# Nanobody variants against a Cutibacterium granulosum VapC toxin

The target is a type II toxin-antitoxin system VapC family toxin from Cutibacterium granulosum.

Target sequence: MIVDTSAIVAVLRDEDDSAELEAKLRSATCLKISAATVLELAFVMRASGPGTVDAVVQQLGLRVLDVNDEHVKWARIGMEKYGRGSGSRAKLNLGDCFSYGAAMAVGEPLLFKGHDFVHTDVPQA

Starting nanobody (VHH), numbered sequentially along the chain: EVQLVESGGRLVRTGGSLRLSCAASGSTSTIYSAGWFRQAPGKEREVVALIFISLNRPWHADFVKGRFTISRDNAKNTVYLQMNSLKPEDTAVYYCAAISKYTLLVYWGQGTQVTVSS

In silico complex, binder last:
Amino acid sequence: MIVDTSAIVAVLRDEDDSAELEAKLRSATCLKISAATVLELAFVMRASGPGTVDAVVQQLGLRVLDVNDEHVKWARIGMEKYGRGSGSRAKLNLGDCFSYGAAMAVGEPLLFKGHDFVHTDVPQA
Amino acid sequence: EVQLVESGGRLVRTGGSLRLSCAASGSTSTIYSAGWFRQAPGKEREVVALIFISLNRPWHADFVKGRFTISRDNAKNTVYLQMNSLKPEDTAVYYCAAISKYTLLVYWGQGTQVTVSS
Repeated sequence: MIVDTSAIVAVLRDEDDSAELEAKLRSATCLKISAATVLELAFVMRASGPGTVDAVVQQLGLRVLDVNDEHVKWARIGMEKYGRGSGSRAKLNLGDCFSYGAAMAVGEPLLFKGHDFVHTDVPQA
Repeated sequence: EVQLVESGGRLVRTGGSLRLSCAASGSTSTIYSAGWFRQAPGKEREVVALIFISLNRPWHADFVKGRFTISRDNAKNTVYLQMNSLKPEDTAVYYCAAISKYTLLVYWGQGTQVTVSS
């Protein structure tokens, strides 16, 4: 299972539907996250004190995946099909494209919250 | 807003034990994580231990695993750090921290000095 920033932030903030996301995180055999997504999470959490992102990654048991050529190939497909200016309702930003690319390259479903990925062909976790 | 008051820092000998307390007041329902950071002279502030409140799950940095234990008393809005097997390198100012679930900003306490002598 590949994890997007939106799912992590939703659980940390105790947002609506965070209980369902937390249950999926607990039941997964192997949780994976793109290294690019870890950087996005670090930007989101930049005011939360030094090392807090590392604590979250370790606490959730996330395996960090390197970004390779196959991940970028799929991220570019995601950008073209579902990015801002594509005409798609998804309107993926740069960070979303890396989460999309990792899920498609690895062939695993993506765990997310919000509306962006719902309008893509990514398998939902 | 949230106010944090640390207590319990003092001089102890190597191998000794110490318990730090952090009482939180104000808008404490807005906090998703609370815990302890430390800063030694001339060093950067570093995370020691955190509790993710909605999960009620502790986390400890590798350099304190097996020696320090973070805990929380929900009724008192208080977070504790039990410090065992203290070493001279644990000498630092220990800051209580609370992280807002809305802004993701950290609130800091004033700090409490822990000194571990040889």

All structures and binding effects described here are computed predictions; none has been measured.

## 1. p.Arg57Leu

If we introduce p.Arg57Leu, we see looser predicted binding. The binder's Arg57, in CDR2, rests against target Gln59 and near target Arg26, another positive charge. Leucine removes that apparent repulsion and keeps the Gln59 contact, while binder Tyr102 gains a backbone hydrogen bond to target Arg13. These contacts do not explain the decline. The starting nanobody remains the working design.

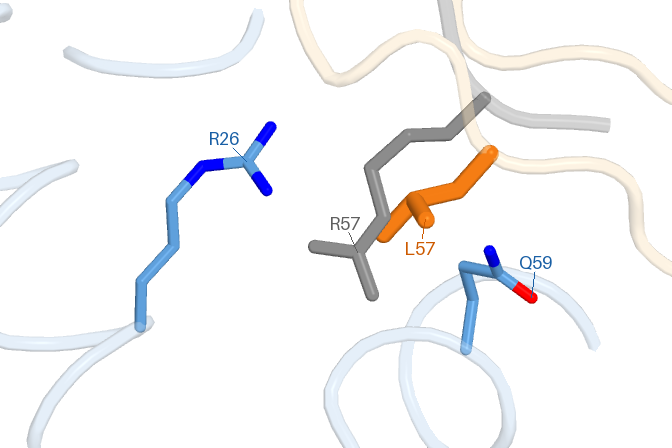
Close-up of p.Arg57Leu, with the old side chain gray, the new one orange, and target Arg26 and Gln59 blue. In every panel, a dashed line is a polar contact in that particular model; the text goes by what most predictions agree on, which may be fewer bonds.

## 2. p.Leu104Asp

With p.Leu104Asp in place, the binder is predicted to engage the target far less readily. Its Leu104, in CDR3, lies against target Val44 and hydrogen-bonds through its backbone to target Ser48. With aspartate, no reliable complex emerges. A short, charged side chain is probably a poor replacement beside a nonpolar valine, and the change is dropped.

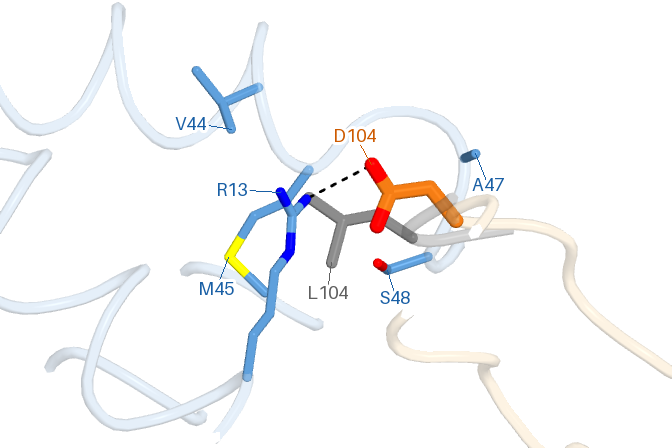
The p.Leu104Asp site with target Arg13, Val44, Met45, Ala47 and Ser48.

## 3. p.Leu104Glu

Introduce p.Leu104Glu and what you get is a large decline in predicted binding. Glutamate reaches one carbon farther than aspartate, but the binder again cannot be placed with confidence. The extra length apparently does not let an acid stand in for leucine against target Val44. The working design keeps Leu104.

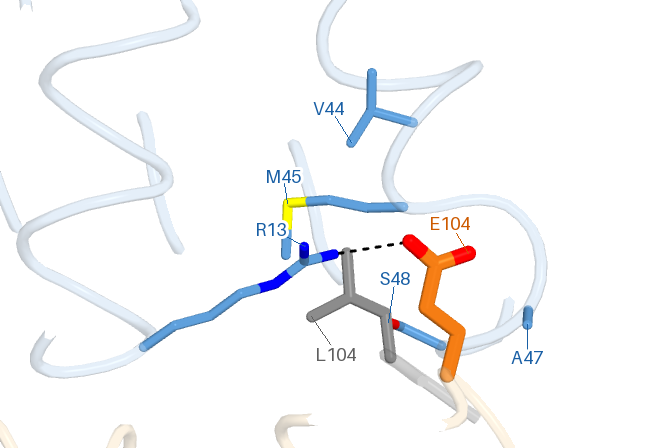
The p.Leu104Glu site among target Arg13, Val44, Met45, Ala47 and Ser48.

## 4. p.Arg57Asn/p.Trp59Met

So here's the result for p.Arg57Asn/p.Trp59Met: it is predicted to bind much worse. In the working design's CDR2, Arg57 meets target Gln59, while Trp59 covers target Ala55 and Gln58 and hydrogen-bonds to the latter. The candidate has no dependable bound structure. Shrinking two side chains that face one helix may remove too much support, though their effects cannot be separated. Neither change is kept.

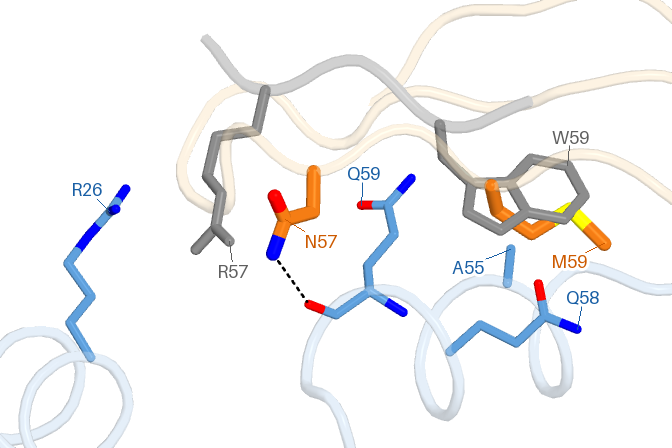
Changes p.Arg57Asn/p.Trp59Met beside target Arg26, Ala55, Gln58 and Gln59.

## 5. p.Leu104Ile

If we introduce p.Leu104Ile, modelled binding becomes far looser. Isoleucine matches leucine in size and is also nonpolar, yet like the two acids it leaves the binder's placement uncertain. Charge alone therefore cannot account for this position. Isoleucine branches closer to the backbone, which suggests that the fit against target Val44 and Ser48 depends on leucine's shape. Leucine stays.

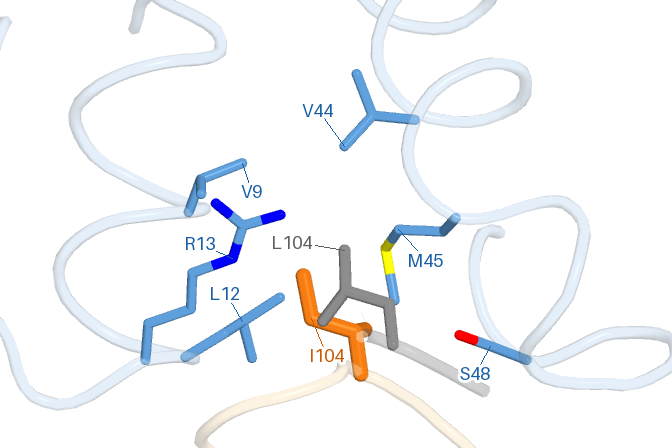
The p.Leu104Ile site with target Val9, Leu12, Arg13, Val44, Met45 and Ser48.

## 6. p.Ser33Ile

Carrying p.Ser33Ile, the nanobody is now expected to bind more readily. Its Ser33, in CDR1, has no consistent partner, whereas isoleucine just reaches target Met45 and Thr52. Elsewhere, binder Tyr32 gains contact with target Arg13, binder Ser54 hydrogen-bonds to the target's Leu12 backbone, and the binder's Pro58 backbone bonds to target Gln59.

In exchange, binder Leu104 loses its backbone-to-backbone bond with target Ser48, and binder Leu105 eases off target Ala47. Since isoleucine's own contacts are light, its nonpolar bulk may help by adjusting how the loops sit. This candidate becomes the working design.

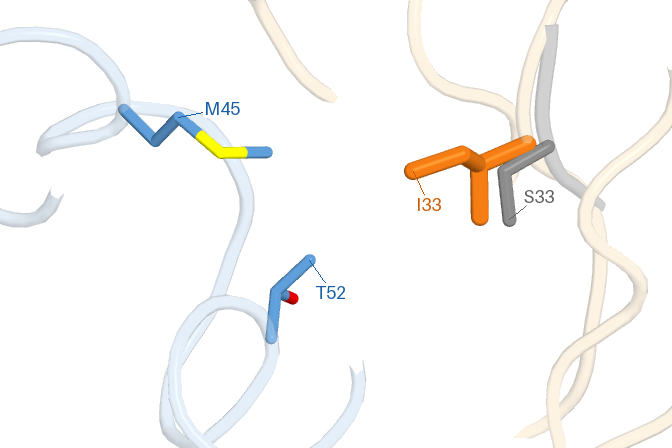
Close-up of p.Ser33Ile with target Met45 and Thr52.

## 7. p.Arg57Tyr/p.Leu105His

Introduce p.Arg57Tyr/p.Leu105His and you get a steep fall in computed binding. Beforehand, binder Arg57 leans on target Gln59, and Leu105 in CDR3 grazes target Ala47. Afterwards there is no trustworthy complex to inspect. Rigid rings may fit poorly where flexible chains sat, but either change could be responsible. Both are set aside.

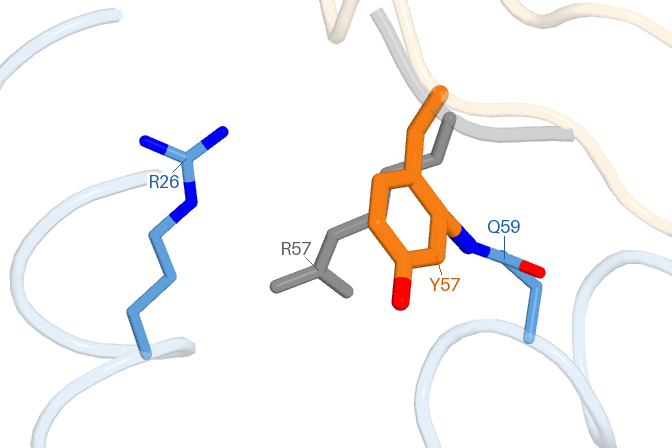
The p.Arg57Tyr change beside target Arg26 and Gln59.

## 8. p.Lys101Trp/p.Leu105Ile

Here's how p.Lys101Trp/p.Leu105Ile comes out: it is predicted to bind far worse. Lys101, in CDR3, normally lies along target Arg13 and hydrogen-bonds to it through the backbone, while binder Leu105 skims target Ala47. The candidate finds no convincing bound position. A bulky indole might crowd Arg13, or isoleucine's branching might disturb the loop; the pair does not distinguish these. The working design stands.

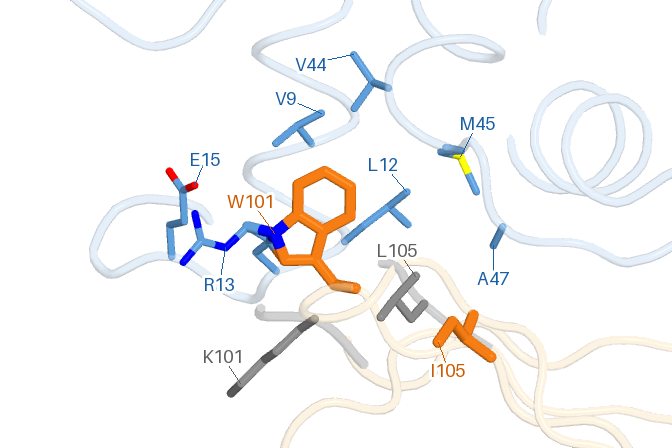
Changes p.Lys101Trp/p.Leu105Ile with target residues including Leu12, Arg13, Glu15, Val44 and Ala47.

## 9. p.Leu55Lys/p.Ile99Asn

If we introduce p.Leu55Lys/p.Ile99Asn, the prediction is looser binding. In CDR2, Lys55 keeps leucine's contact with target Glu22 and adds a salt bridge, but loses a backbone hydrogen bond to target Arg26. In CDR3, Asn99 replaces isoleucine's packing against target Ser48 with a hydrogen bond.

Binder Val106 gains packing with target Ala47, but binder Phe52 leaves target Ala55, and binder Ser54 loses its bonds to the target backbone at Val11 and Leu12. The new polar pairings may not repay those losses and the cost of shedding water. Neither change is tested alone, and neither goes forward.

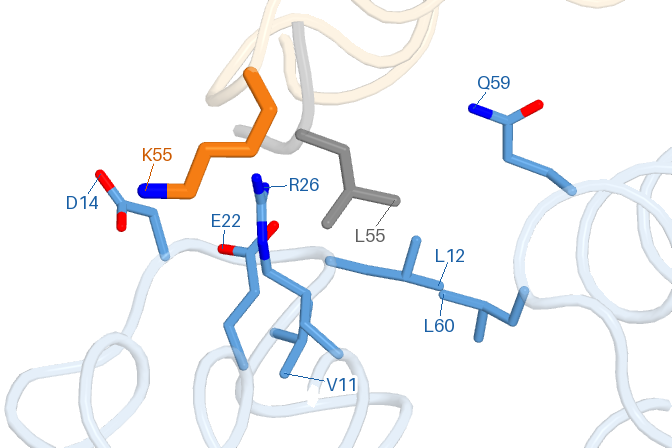
The p.Leu55Lys change with target residues including Val11, Asp14, Glu22 and Arg26.

## 10. p.Leu105Arg/p.Val106Ala

With p.Leu105Arg/p.Val106Ala, the modelled binder takes hold of the target more readily. Arg105 in CDR3 settles against target Ala47, which leucine only brushed. The neighboring Ala106 preserves valine's backbone pairing with Ala47 and its contact with target Ser48, and binder Leu104 regains its backbone-to-backbone bond with Ser48. Together the changes may let CDR3 lie more snugly along this target loop, though neither can be credited alone. Both join p.Ser33Ile in the working design.

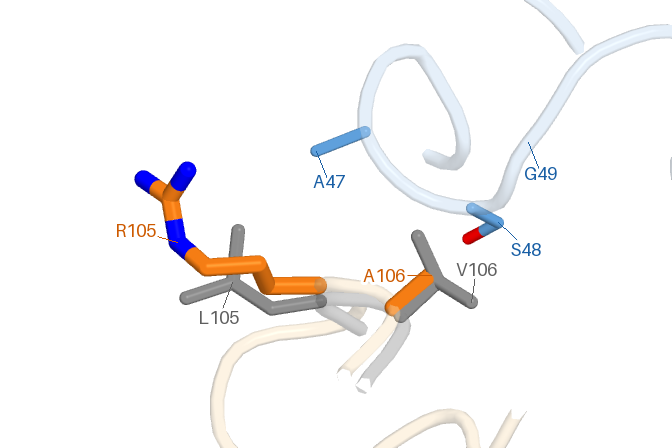
Changes p.Leu105Arg/p.Val106Ala alongside target Ala47, Ser48 and Gly49.

## 11. p.Leu50Tyr

Introduce p.Leu50Tyr and the result is a sharp decline in expected binding. Leu50, in CDR2, sits against target Thr52; with tyrosine, the complex is too uncertain to interpret. The longer ring and its hydroxyl plausibly need more room than this site offers. The change is not retained.

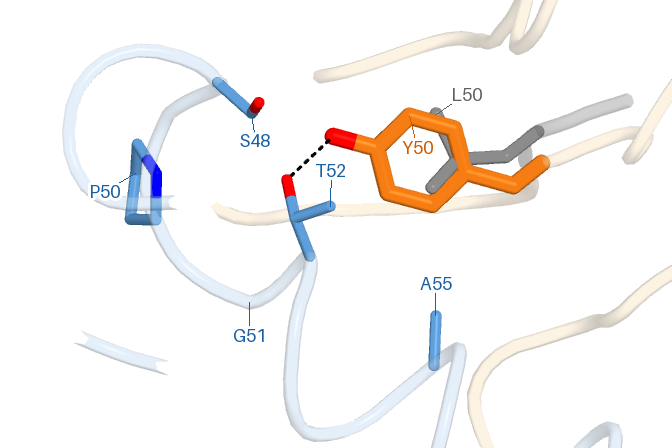
The p.Leu50Tyr site with target Ser48, Pro50, Gly51, Thr52 and Ala55.

## 12. p.Pro58Leu

So here's the picture for p.Pro58Leu: it is predicted to bind about the same. Pro58, in CDR2, hydrogen-bonds through its backbone to target Gln59, whereas leucine makes only glancing contact there. Neither that bond nor proline's rigidity seems essential. With no clear gain, the working design keeps proline.

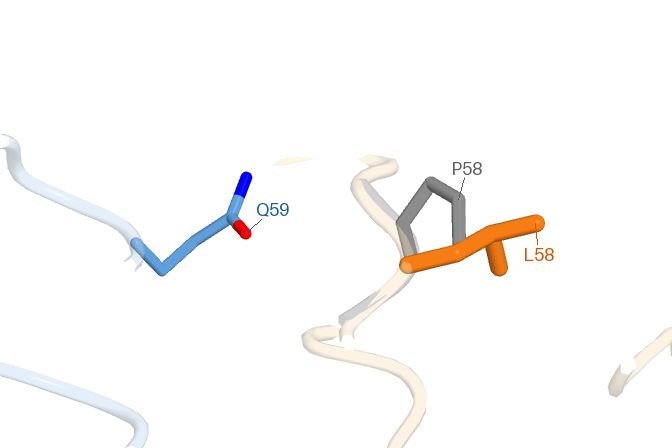
Close-up of p.Pro58Leu with target Gln59.

## 13. p.Trp59Thr

If we introduce p.Trp59Thr, we see much looser computed binding. The binder's Trp59 spans target Ala55, Gln58 and Gln59 and hydrogen-bonds to Gln58. Threonine still meets the first two, but bonds to Gln59 instead.

Binder Tyr32 loses target Arg13, and binder Ser54 loses its bonds to target Val11 and Leu12. A new salt bridge from binder Lys101 to target Asp14 and a backbone hydrogen bond from binder Tyr102 to Arg13 do not compensate. The broad indole probably steadies the whole interface, consistent with the earlier pair containing methionine here. Tryptophan stays.

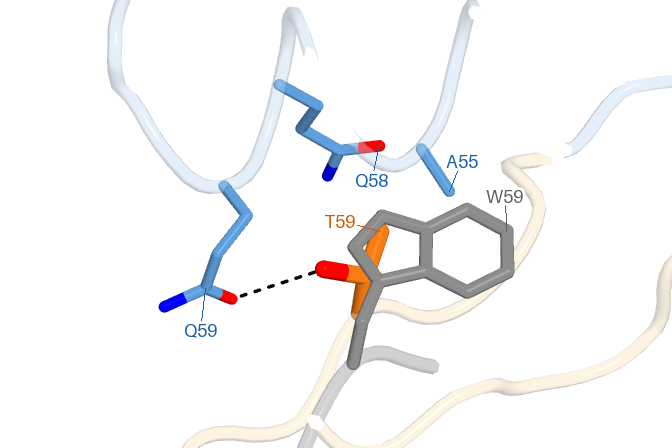
The p.Trp59Thr site facing target Ala55, Gln58 and Gln59.

## 14. p.Phe52Gln

After p.Phe52Gln, the nanobody is predicted to bind far less readily. Phe52, in CDR2, nestles among target Leu12, Ala55, Val56 and Gln59, a largely nonpolar patch on the helices. Glutamine yields no credible docked arrangement, probably because a flexible, polar amide cannot fill the patch as the ring does. The change is discarded.

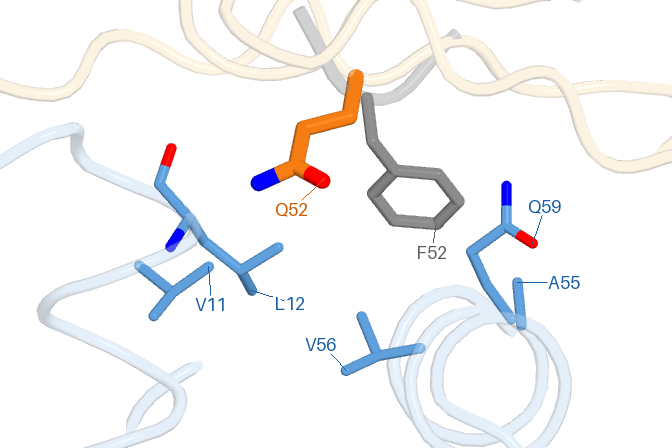
The p.Phe52Gln variant laid onto the earlier design's pose, with target Val11, Leu12, Ala55, Val56 and Gln59.

## 15. p.Tyr32Met

Introduce p.Tyr32Met and what you get is an improvement in predicted binding. Met32, in CDR1, touches target Leu12 and Arg13 just as tyrosine did. Binder Ser54 loses its hydrogen bond to Leu12, and binder Leu104 loses its backbone pairing with target Ser48, so the contacts do not account for the gain. Flexible methionine may simply conform better to this surface. The change enters the working design.

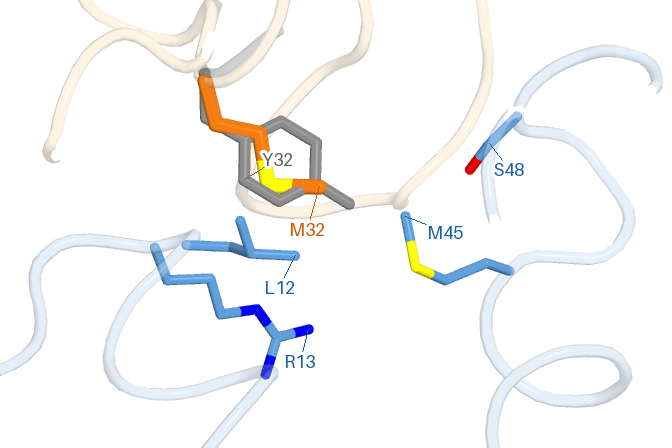
The p.Tyr32Met site with target Leu12, Arg13, Met45 and Ser48.

## 16. p.Pro58Gly

Here's where p.Pro58Gly lands: its modelled binding is about the same. Binder Pro58 now only grazes target Gln59, and glycine does likewise. Together with the leucine result, this suggests that the side chain matters little here. The working design is unchanged.

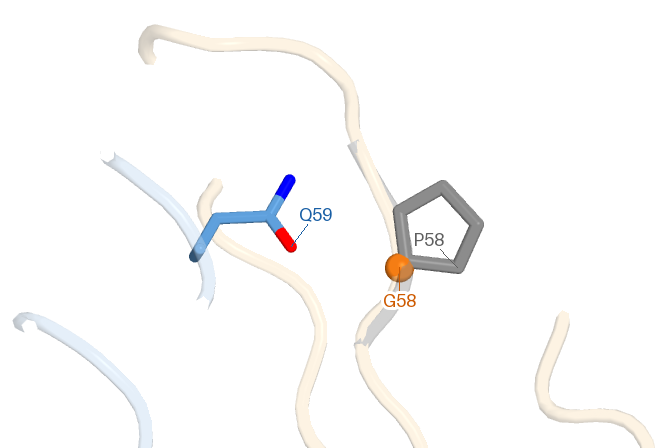
Close-up of p.Pro58Gly with target Gln59.

## 17. p.Tyr102Lys

If we introduce p.Tyr102Lys, predicted binding holds roughly steady. Tyr102, in CDR3, has only marginal contact with target Arg13. Lys102 hydrogen-bonds to that residue, but through its backbone, so the swap from ring to positive charge probably goes largely unfelt by the target. Tyrosine is retained.

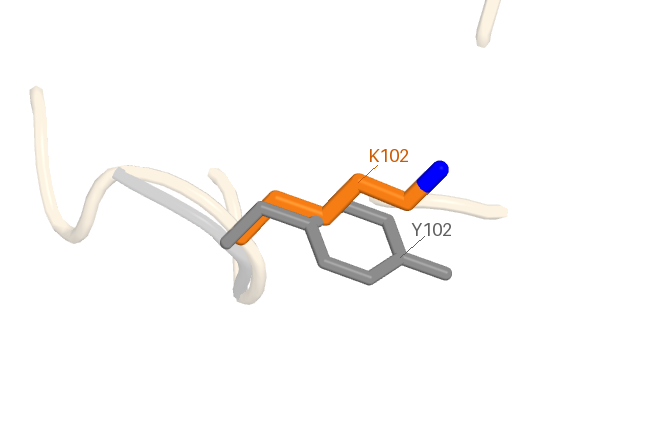
Close-up of p.Tyr102Lys, with no target residue near enough to be drawn.

## 18. p.Phe52His/p.Arg105Thr

Given p.Phe52His/p.Arg105Thr, the nanobody is expected to bind less readily. Its His52 keeps contact with target Leu12 and hydrogen-bonds to that residue's backbone, but gives up phenylalanine's packing with target Ala55, Val56 and Gln59. Binder Thr105 meets target Ala47 as arginine did.

Binder Arg57 and Tyr102 gain backbone hydrogen bonds to target Gln59 and Arg13 respectively, while binder Leu104 loses its bond to target Ser48. Reduced nonpolar packing at binder position 52 would agree with the glutamine result, although threonine may also contribute. Neither change is adopted.

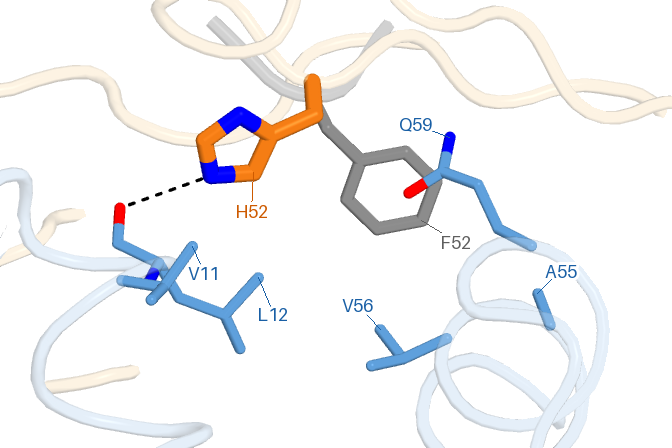
The p.Phe52His change among target Val11, Leu12, Ala55, Val56 and Gln59.

## The resulting design

The best design overall carries p.Tyr32Met/p.Ser33Ile/p.Leu105Arg/p.Val106Ala. It is predicted to bind far better than the start, and its interface is modelled with confidence.

Final sequence: EVQLVESGGRLVRTGGSLRLSCAASGSTSTIMIAGWFRQAPGKEREVVALIFISLNRPWHADFVKGRFTISRDNAKNTVYLQMNSLKPEDTAVYYCAAISKYTLRAYWGQGTQVTVSS

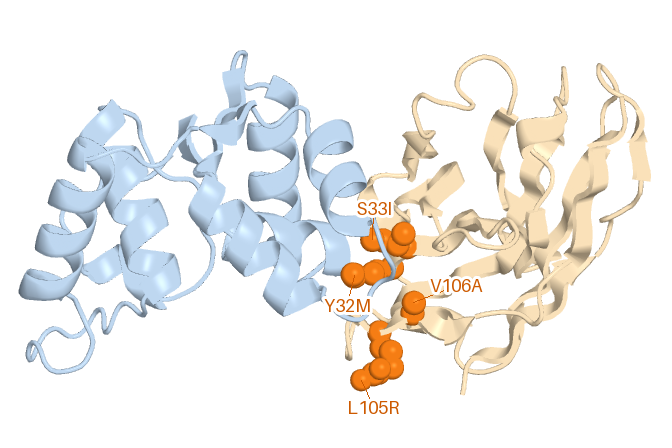
The whole final complex, with the target pale blue, the binder pale orange, and side chains that differ from the start as orange spheres.

## What this target wants from a binder

Against the target's helices, the predictions favor well-fitted hydrophobic side chains: binder Phe52 in the patch around Leu12, Ala55 and Val56, Trp59 across Ala55, Gln58 and Gln59, Leu50 on Thr52, and Leu104 on Val44. In CDR1 they prefer flexible methionine at 32 and nonpolar isoleucine at 33.

Along the target loop from Ala47 to Gly51, they favor CDR3 backbone hydrogen bonds, with binder Arg105 and Ala106 supported only as a pair. Binder Ile99 and the untested framework residues Phe37, Val47 and Trp108 also cover this loop. The binder's Arg57 is preferred to leucine despite nearby target Arg26, while its positions 58 and 102 tolerate the replacements tried.

The predictions argue against polar residues at binder position 52, a smaller side chain at 59, tyrosine at 50, and acids or even isoleucine at 104. They also favor preserving existing packing over trading it for polar contacts, since several candidates gain a hydrogen bond or salt bridge and still lose predicted affinity.